Designing a minibinder against 4-hydroxybenzoyl-CoA thioesterase

The target was 4-hydroxybenzoyl-CoA thioesterase from Pseudomonadota, or possibly one domain of it. Its binding site consisted mostly of loops, together with parts of strands and a little helix.

Target sequence: MAIEIDLAPAFHDCDPMQVVWHGHYFKYFEIARCALLQRHDYDYPQMSESGYLFPVVDARVKYIRPLRFAQPLKVQARITEWENRLKIEYEIRDAGSGEVLTRAHTIQVAVGIASGEMLYVCPPVLWERLGVQPA

Starting binder, 69 residues: DDEFDDDISDLLAIDDDDEIERELMRRLREKTRRLRRRLGDGAAAEREINRKAKRYARRHRRYLPSYLR

The predicted pose of the binder on its target:
């Protein structure tokens, strides 16, 4: 349950020194996360259709080395927990050297749309779409 | 008779709140797995599992992530 995408920071992501502003990293994580979820046919439209929202409730980023305008990157997203929460780990590498530039994770939880209540155990539809089973 | 009613005295001796949190989350996953095996699938089972998980999270909320409140 992992994907790797290619991208390069846009000019408008960067400060005058051509370094990516720390907040724009979440856009890169979301691009990779959406690609991963689309591969499992469970991106935000399918989540909503199944009756759930999956808001991000926690995130952590380690900014190891800066990202620069037009730098070719590999962005990896990996689902590491799916039973009580959806935890996704990310890694950004320089596409040429393979050097690790960023490590991060996000945590999402399921919220029932009709009930408005947060679930402490993810709905089985998530596990079915990911092709996993609870242990 | 509550499979979610843990004695956490051993954990409270650990001088590392992050380690306590990790262990409590691991126990929550294990408890929900065991209960699901017993109750099976279905809406009623899911509601009961979530009810017990919520109670557990609130009991130990001092050491668990704030989004579990």
């Amino acid at each position: 349950m992992a994907i790797e995408i290619d991208l390069a920071p846009a000019f408008h992501d960067c400060d005058p020194m051509q370094v990516v502003w720390h907040g724009h990293y979440f856009k890169y994580f979301e691009i990779a996360r959406c690609a991963l979820l689309q591969r499992h046919d469970y991106d935000y439209p399918q989540m909503s259709e199944s009756g759930y929202l999956f808001p991000v409730v926690d995130a952590r980023v380690k900014y190891i080395r800066p990202l620069r305008f037009a730098q070719p990157l590999k962005v990896q997203a990996r689902i590491t927990e799916w039973e009580n929460r959806l935890k996704i780990e990310y890694e950004i590498r320089d596409a040429g050297s393979g050097e690790v530039l960023t490590r991060a994770h996000t945590i999402q939880v399921a919220v029932g749309i009709a009930s408005g209540e947060m679930l402490y155990v993810c709905p089985p539809v998530l596990w079915e779409r990911l092709g996993v089973q609870p242990a | 008779d509550d499979e979610f009613d843990d004695d956490i005295s051993d954990l409270l001796a650990i001088d590392d709140d992050d380690e306590i949190e990790r262990e409590l989350m691991r126990r929550l996953r294990e408890k929900t797995r065991r209960l699901r095996r017993r109750l099976g699938d279905g809406a009623a089972a899911e509601r009961e599992i979530n009810r017990k998980a919520k109670r557990y999270a609130r009991r130990h909320r001092r050491y668990l992530p704030s989004y579990l409140r």

At the outset, the binder's second helix lay against target Glu81, Glu83 and Arg85 and reached target Trp127, Pro134 and Ala135. Its third helix followed the target segment from Leu119 to Pro124. In the binder's tail loop, Tyr67 rested on target Val57, Ile107 and Val109, and Leu68 on target Tyr120.

All structures and effects on binding described here were computed, not measured at the bench. Each design made one or two replacements in the best binder so far, called the baseline, and was compared with it. Only advantageous designs were carried forward.

The first design, Asn50 to Gln in the third helix with Leu68 to Met in the tail, was predicted to be tolerated, leaving the baseline unchanged. Gln50 kept the hydrogen bonds to the backbone of target Tyr120 and Val121 and added packing against the latter. Met68 held target Tyr120 as leucine had. Both replacements conserved the original chemistry, which probably explained the even result.

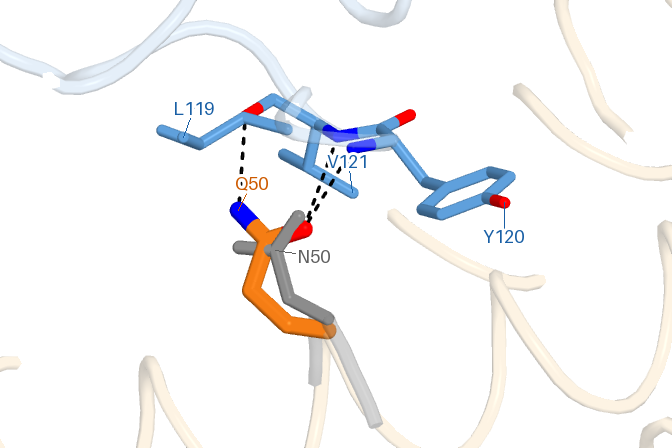
Binder Asn50 to Gln beside target Leu119, Tyr120 and Val121, with the old side chain gray, the new one orange and target residues blue. Only one of the repeated predictions is pictured each time, with dashes for its possible hydrogen bonds; the text counts only contacts that most of the models share.

Met25 to Asp with Leu28 to Ala, both in the second helix, was predicted to be severely damaging. Met25 had leaned on target Arg85 and Leu28 had grazed target Asn84, whereas the variant could not be placed reliably. Losing hydrophobic bulk may have weakened the interface or the binder's fold.

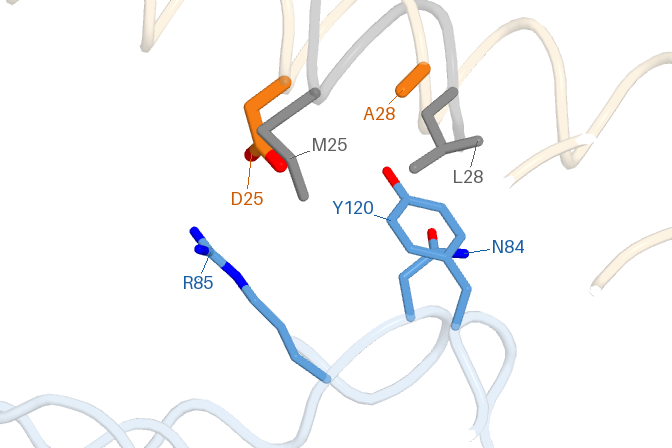
Binder Met25 to Asp and Leu28 to Ala, with target Asn84, Arg85 and Tyr120.

Heavy damage was also predicted for Asn50 to Ile with Pro65 to Tyr in the tail. No dependable binding arrangement emerged. An isoleucine side chain cannot reproduce the hydrogen bonds from Asn50 to the target backbone, although replacing the rigid proline, which had skimmed target Arg85, could also have mattered.

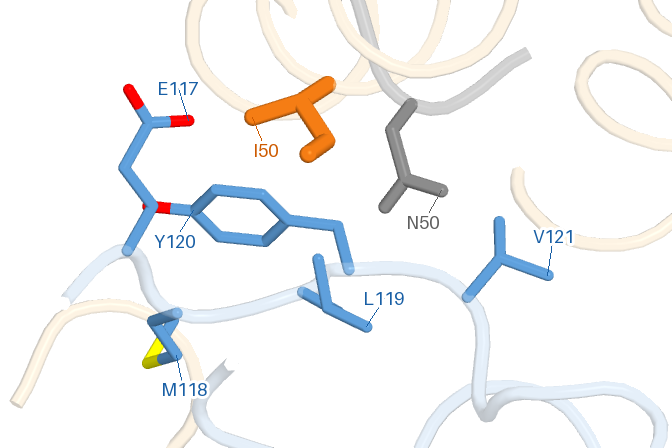
Binder Asn50 to Ile, with target Glu117 through Val121.

Combining Arg37 to Tyr in the second helix with Asn50 to Phe was predicted to be strongly damaging. Arg37 had hydrogen-bonded to the backbone of target Ala135, so both replacements altered residues that gripped the target's main chain. The binder's placement became uncertain, and neither could be singled out.

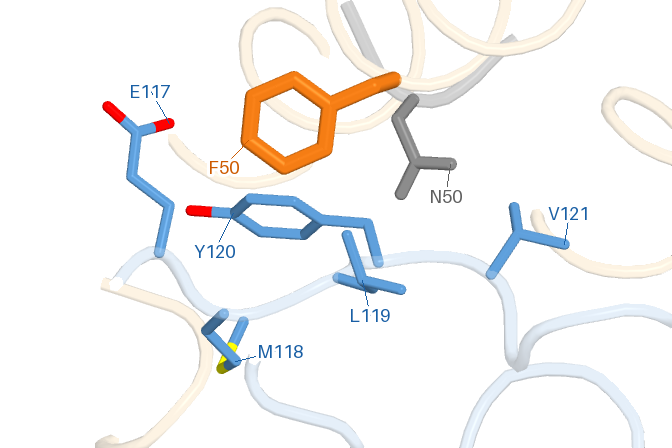
Binder Asn50 to Phe, with target Glu117 through Val121.

Ala53 to Val, in the third helix, was predicted to be strongly advantageous and became the baseline. Alanine had touched only target Tyr120, while valine also reached target Val121. The slightly larger hydrophobic side chain plausibly filled spare room against this loop. The second helix also gained packing on target Glu81 and Glu83, though binder Arg29 came near the like charge of target Arg85.

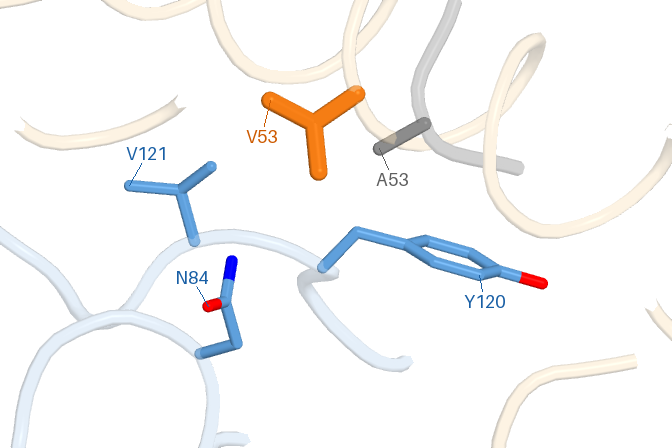
Binder Ala53 to Val, with target Asn84, Tyr120 and Val121.

Arg37 to Glu with Asn50 to Tyr was predicted to be severely damaging. The old residues had engaged target Pro134 and Ala135 and the backbone of target Tyr120 and Val121, but the variant found no convincing position. Isoleucine, phenylalanine and tyrosine at binder position 50 had now all accompanied large losses, unlike glutamine. This suggested a need for an amide, although each had come with a second replacement.

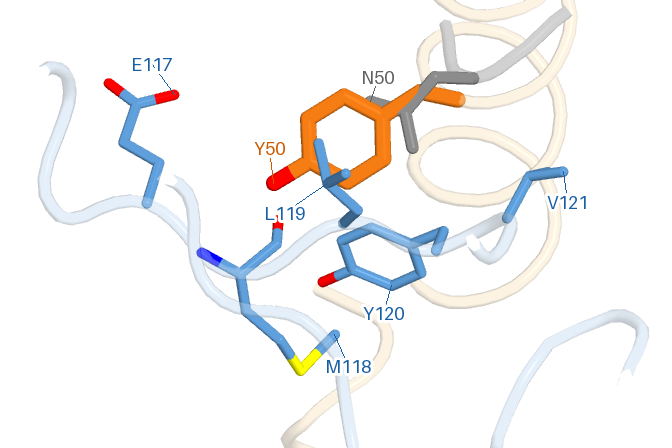
Binder Asn50 to Tyr, overlaid on the earlier design's pose, with target Glu117 through Val121.

In the second helix, Arg36 to Val was predicted to be tolerated and was not kept. Valine lost the hydrogen bond to the backbone of target Cys122 and the contact with target Pro124, but still met target Trp127 and Pro134. Nonpolar contact with those rings may have been sufficient.

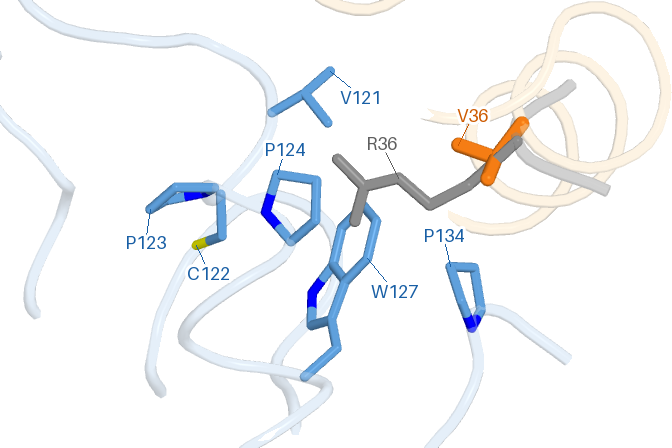
Binder Arg36 to Val, with target Cys122, Pro124, Trp127 and Pro134.

Arg58 to Lys, in the third helix, was predicted to be neutral, so the baseline stood. Either side chain only brushed target Tyr120. The backbone hydrogen bond from binder Leu68 to that tyrosine disappeared without evident cost.

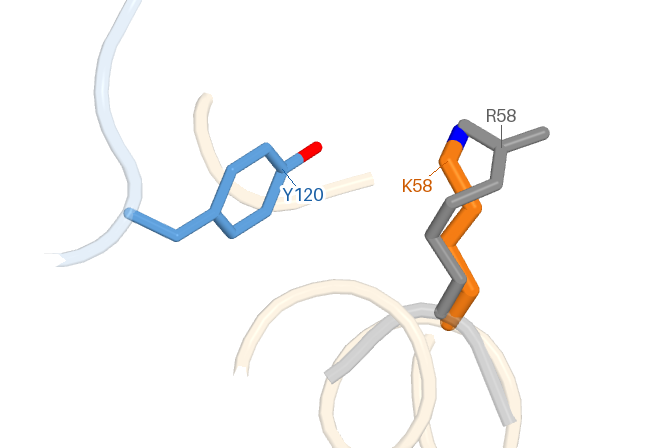
Binder Arg58 to Lys, with target Tyr120.

Asp18 to Glu in the second helix, together with Glu46 to His in the third, was predicted to be advantageous, and both entered the baseline. Asp18 had lacked a lasting partner, while the longer Glu18 formed a salt bridge with target Arg60. Glu46 had simply rested on target Pro124, whereas His46 also packed against target Val121 and Pro123 and hydrogen-bonded to the backbone of target Val121 and Cys122. A ring with polar nitrogens seemed well suited to prolines beside exposed backbone, but either replacement could have supplied the gain.

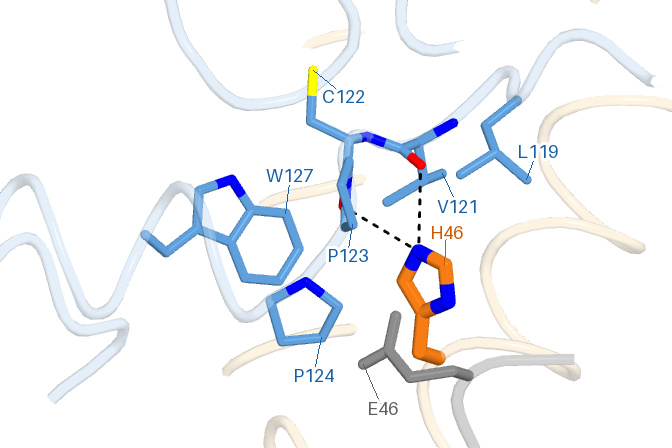
Binder Glu46 to His, with target Val121 through Pro124 and Trp127.

Leu28 to Ser with Asp41 to Gln, the latter in the loop between the second and third helices, was predicted to be strongly damaging. Leu28's packing on target Asn84 dwindled to a graze. Asp41 had lain against target Trp127 and Pro134, while glutamine scarcely reached the proline. Binder Thr32 and His46 also lost hydrogen bonds to target Asn84 and Val121, respectively. Shrinking Leu28 had again accompanied a large loss, though not in isolation.

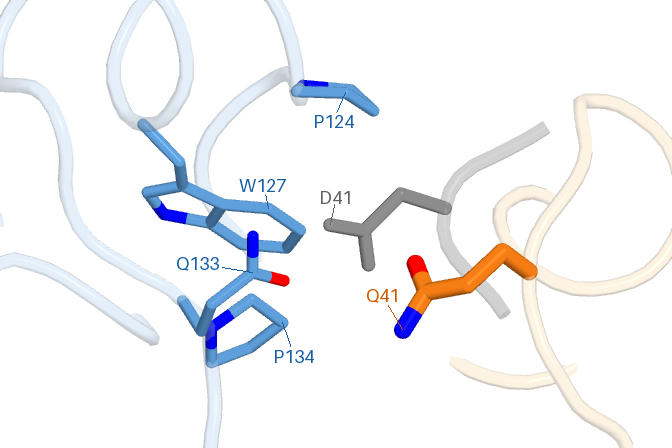
Binder Asp41 to Gln, with target Pro124, Trp127, Gln133 and Pro134.

On its own, Arg29 to Tyr in the second helix was predicted to be damaging. Arginine had formed a salt bridge with target Glu83 and a hydrogen bond to the backbone of target Thr80. Tyrosine instead hydrogen-bonded to target Glu81 and Arg85, while binder Met25, Leu28 and Arg33 lost packing. A neutral ring apparently suited this acidic patch less well than a flexible positive side chain.

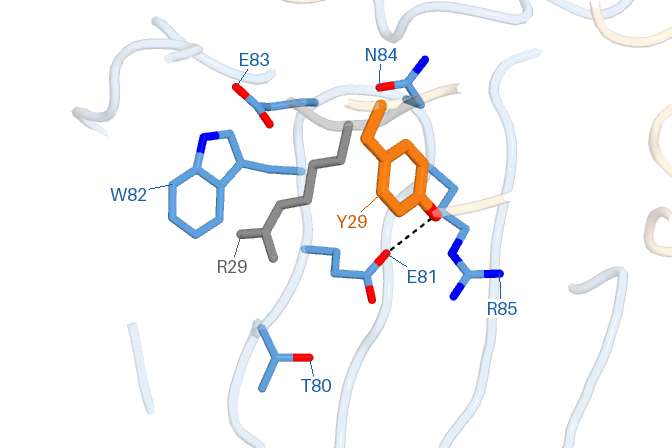
Binder Arg29 to Tyr, with target Thr80 through Arg85.

Asp17 to Pro with Glu23 to Arg, both in the second helix, was predicted to be advantageous and became the baseline. Neither position consistently touched the target before or after, so contacts did not explain the gain. An effect on the helix or on the binder's overall charge was possible.

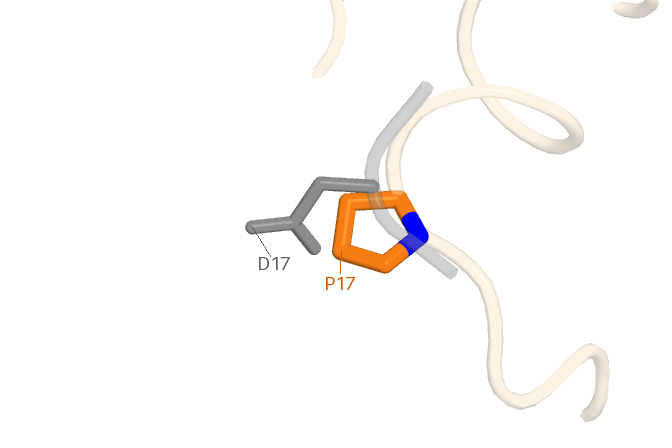
Binder Asp17 to Pro, with no target residue near enough to be drawn.

Damage was predicted for His46 to Arg with Leu68 to Tyr. Arg46 kept contact with target Pro124 and hydrogen-bonded to target Tyr52, but gave up histidine's bonds to the backbone of target Val121 and Cys122. Tyr68 retained packing on target Met118 and Tyr120 without the backbone hydrogen bond. Since that bond had seemed dispensable earlier, losing histidine was the likelier cause.

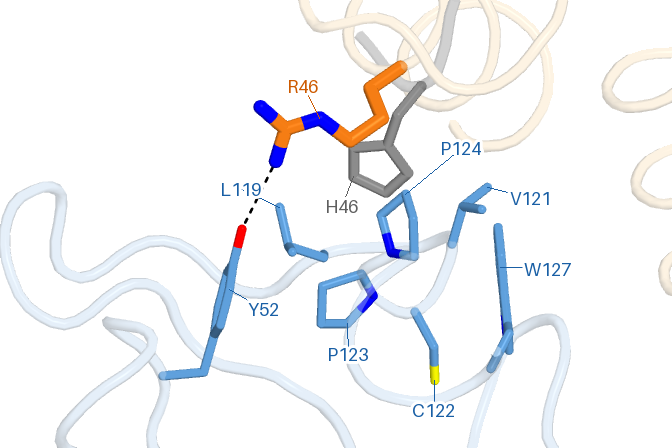
Binder His46 to Arg, with target Tyr52 and Val121 through Pro124.

In the third helix, Lys54 to Asp with Arg58 to Met was predicted to be severely damaging. Position 54 still lay against target Tyr120 and position 58 still brushed it, leaving the loss unexplained by contacts. Reduced positive charge or aspartate's poor fit to helices might have contributed.

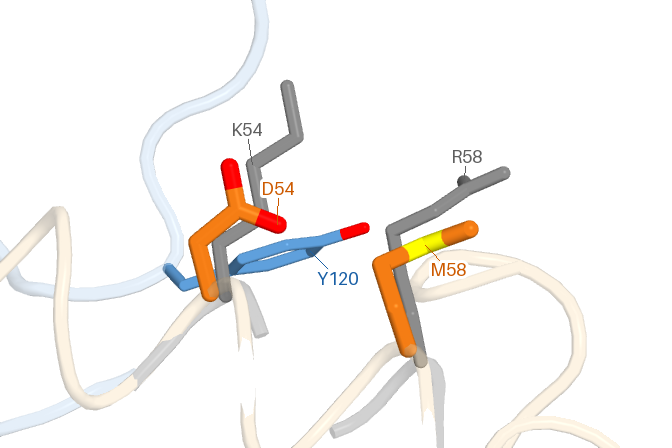
Binder Lys54 to Asp and Arg58 to Met, with target Tyr120.

Arg58 to Gln was predicted to be tolerated and was not adopted. Glutamine made the same marginal contact with target Tyr120. Charge at binder position 58 thus seemed unnecessary, pointing tentatively to Asp54 in the preceding design.

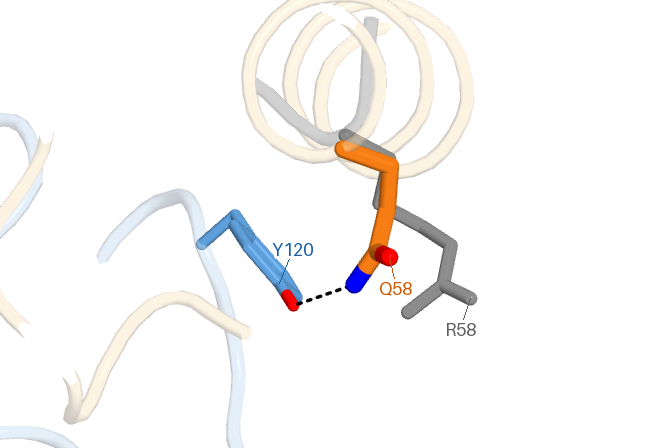
Binder Arg58 to Gln, with target Tyr120.

Arg29 to Met with Tyr67 to Phe was predicted to be strongly damaging. Met29 still touched target Glu81 but lacked arginine's salt bridges to target Glu81 and Glu83. Phe67 stayed on the hydrophobic patch and reached target Asp58, but lost the hydrogen bond to target Arg85. Packing apparently could not make up for these polar interactions, whose separate shares remained unknown.

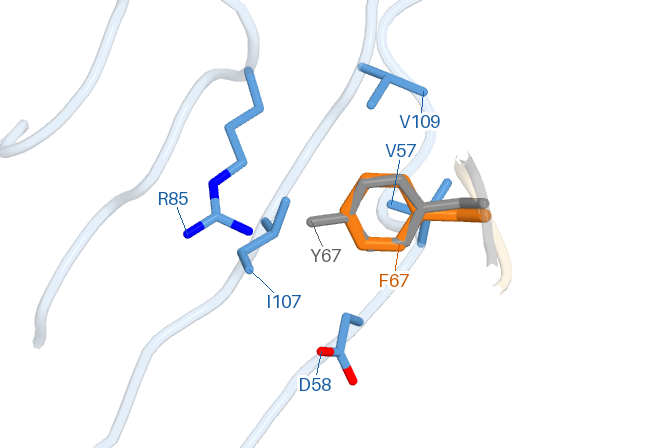
Binder Tyr67 to Phe, with target Val57, Asp58, Arg85, Ile107 and Val109.

Ala43 to Pro, early in the third helix, was predicted to be neutral and left the baseline in place. Neither residue engaged the target steadily, and helices often accommodate proline near their start.

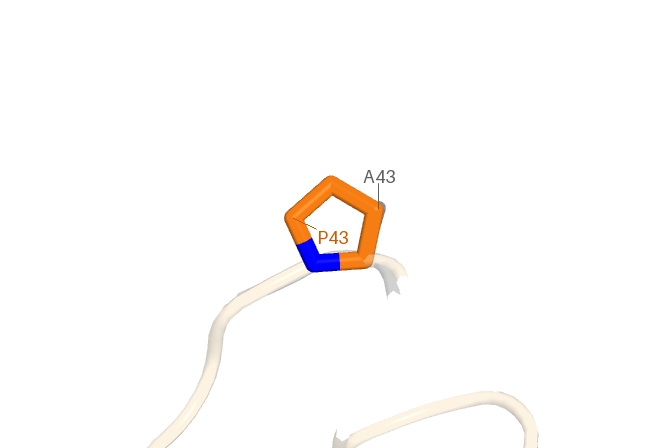
Binder Ala43 to Pro, with no target residue near enough to be drawn.

Returning Val53 to Ala while changing Leu68 to Asn was predicted to be severely damaging. Ala53 touched target Tyr120 in place of Val121, Asn68 let go of target Met118 and Tyr120, and the binder shifted. Undoing the helpful valine probably contributed, and a short polar residue at position 68 may have added to the loss.

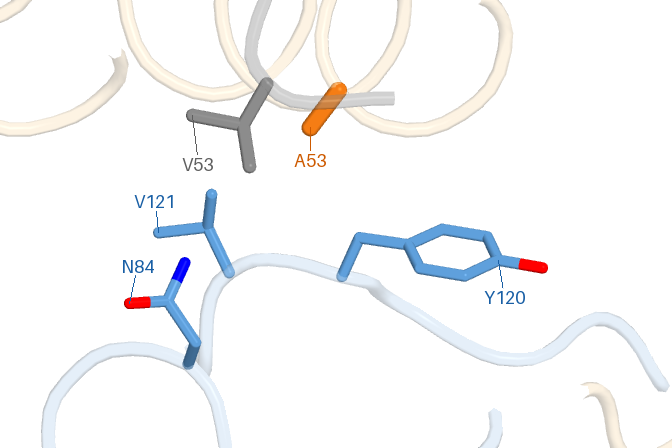
Binder Val53 to Ala, with target Asn84, Tyr120 and Val121.

Pro65 to Asp was predicted to be damaging. Proline had lightly touched target Arg85, but aspartate found no stable partner despite its complementary charge. Binder Leu68 also lost its backbone hydrogen bond to target Tyr120. These small changes explained little, and proline may have served mainly to shape the tail.

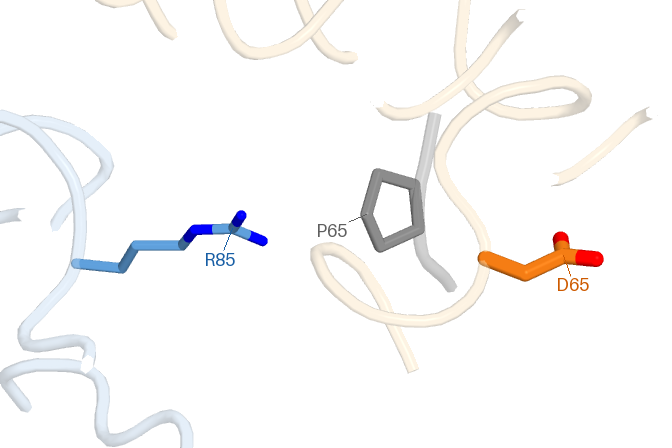
Binder Pro65 to Asp, with target Arg85.

The best design overall carried Asp17 to Pro, Asp18 to Glu, Glu23 to Arg, Glu46 to His and Ala53 to Val. Together these were predicted to be strongly advantageous over the start, and the interface was modelled with confidence.

Final binder: DDEFDDDISDLLAIDDPEEIERRLMRRLREKTRRLRRRLGDGAAAHREINRKVKRYARRHRRYLPSYLR

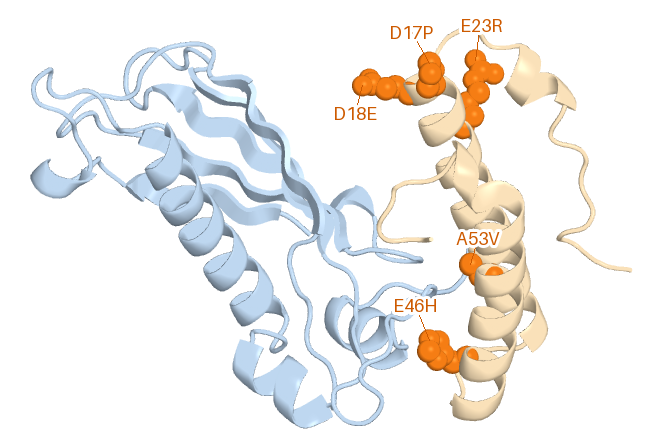
The whole final complex, with the target pale blue, the binder pale orange and side chains that differ from the start as orange spheres.

The predictions favored a close grip on the target segment from Tyr120 to Pro124. Valine at binder position 53 had the clearest support, while paired replacements pointed to an amide at 50 and histidine at 46 for bonding to the target backbone. They also favored arginine at binder position 29, facing target Glu81 and Glu83, and proline at 65 in the tail. With less certainty, they favored leucine at binder position 28, lysine at 54, tyrosine at 67 and leucine or methionine at 68. The binder changes to avoid, by these predictions, were hydrophobic or aromatic residues at 50, loss of the positive charge at 29, smaller side chains at 28 or 53, and aspartate at 65 and probably at 54.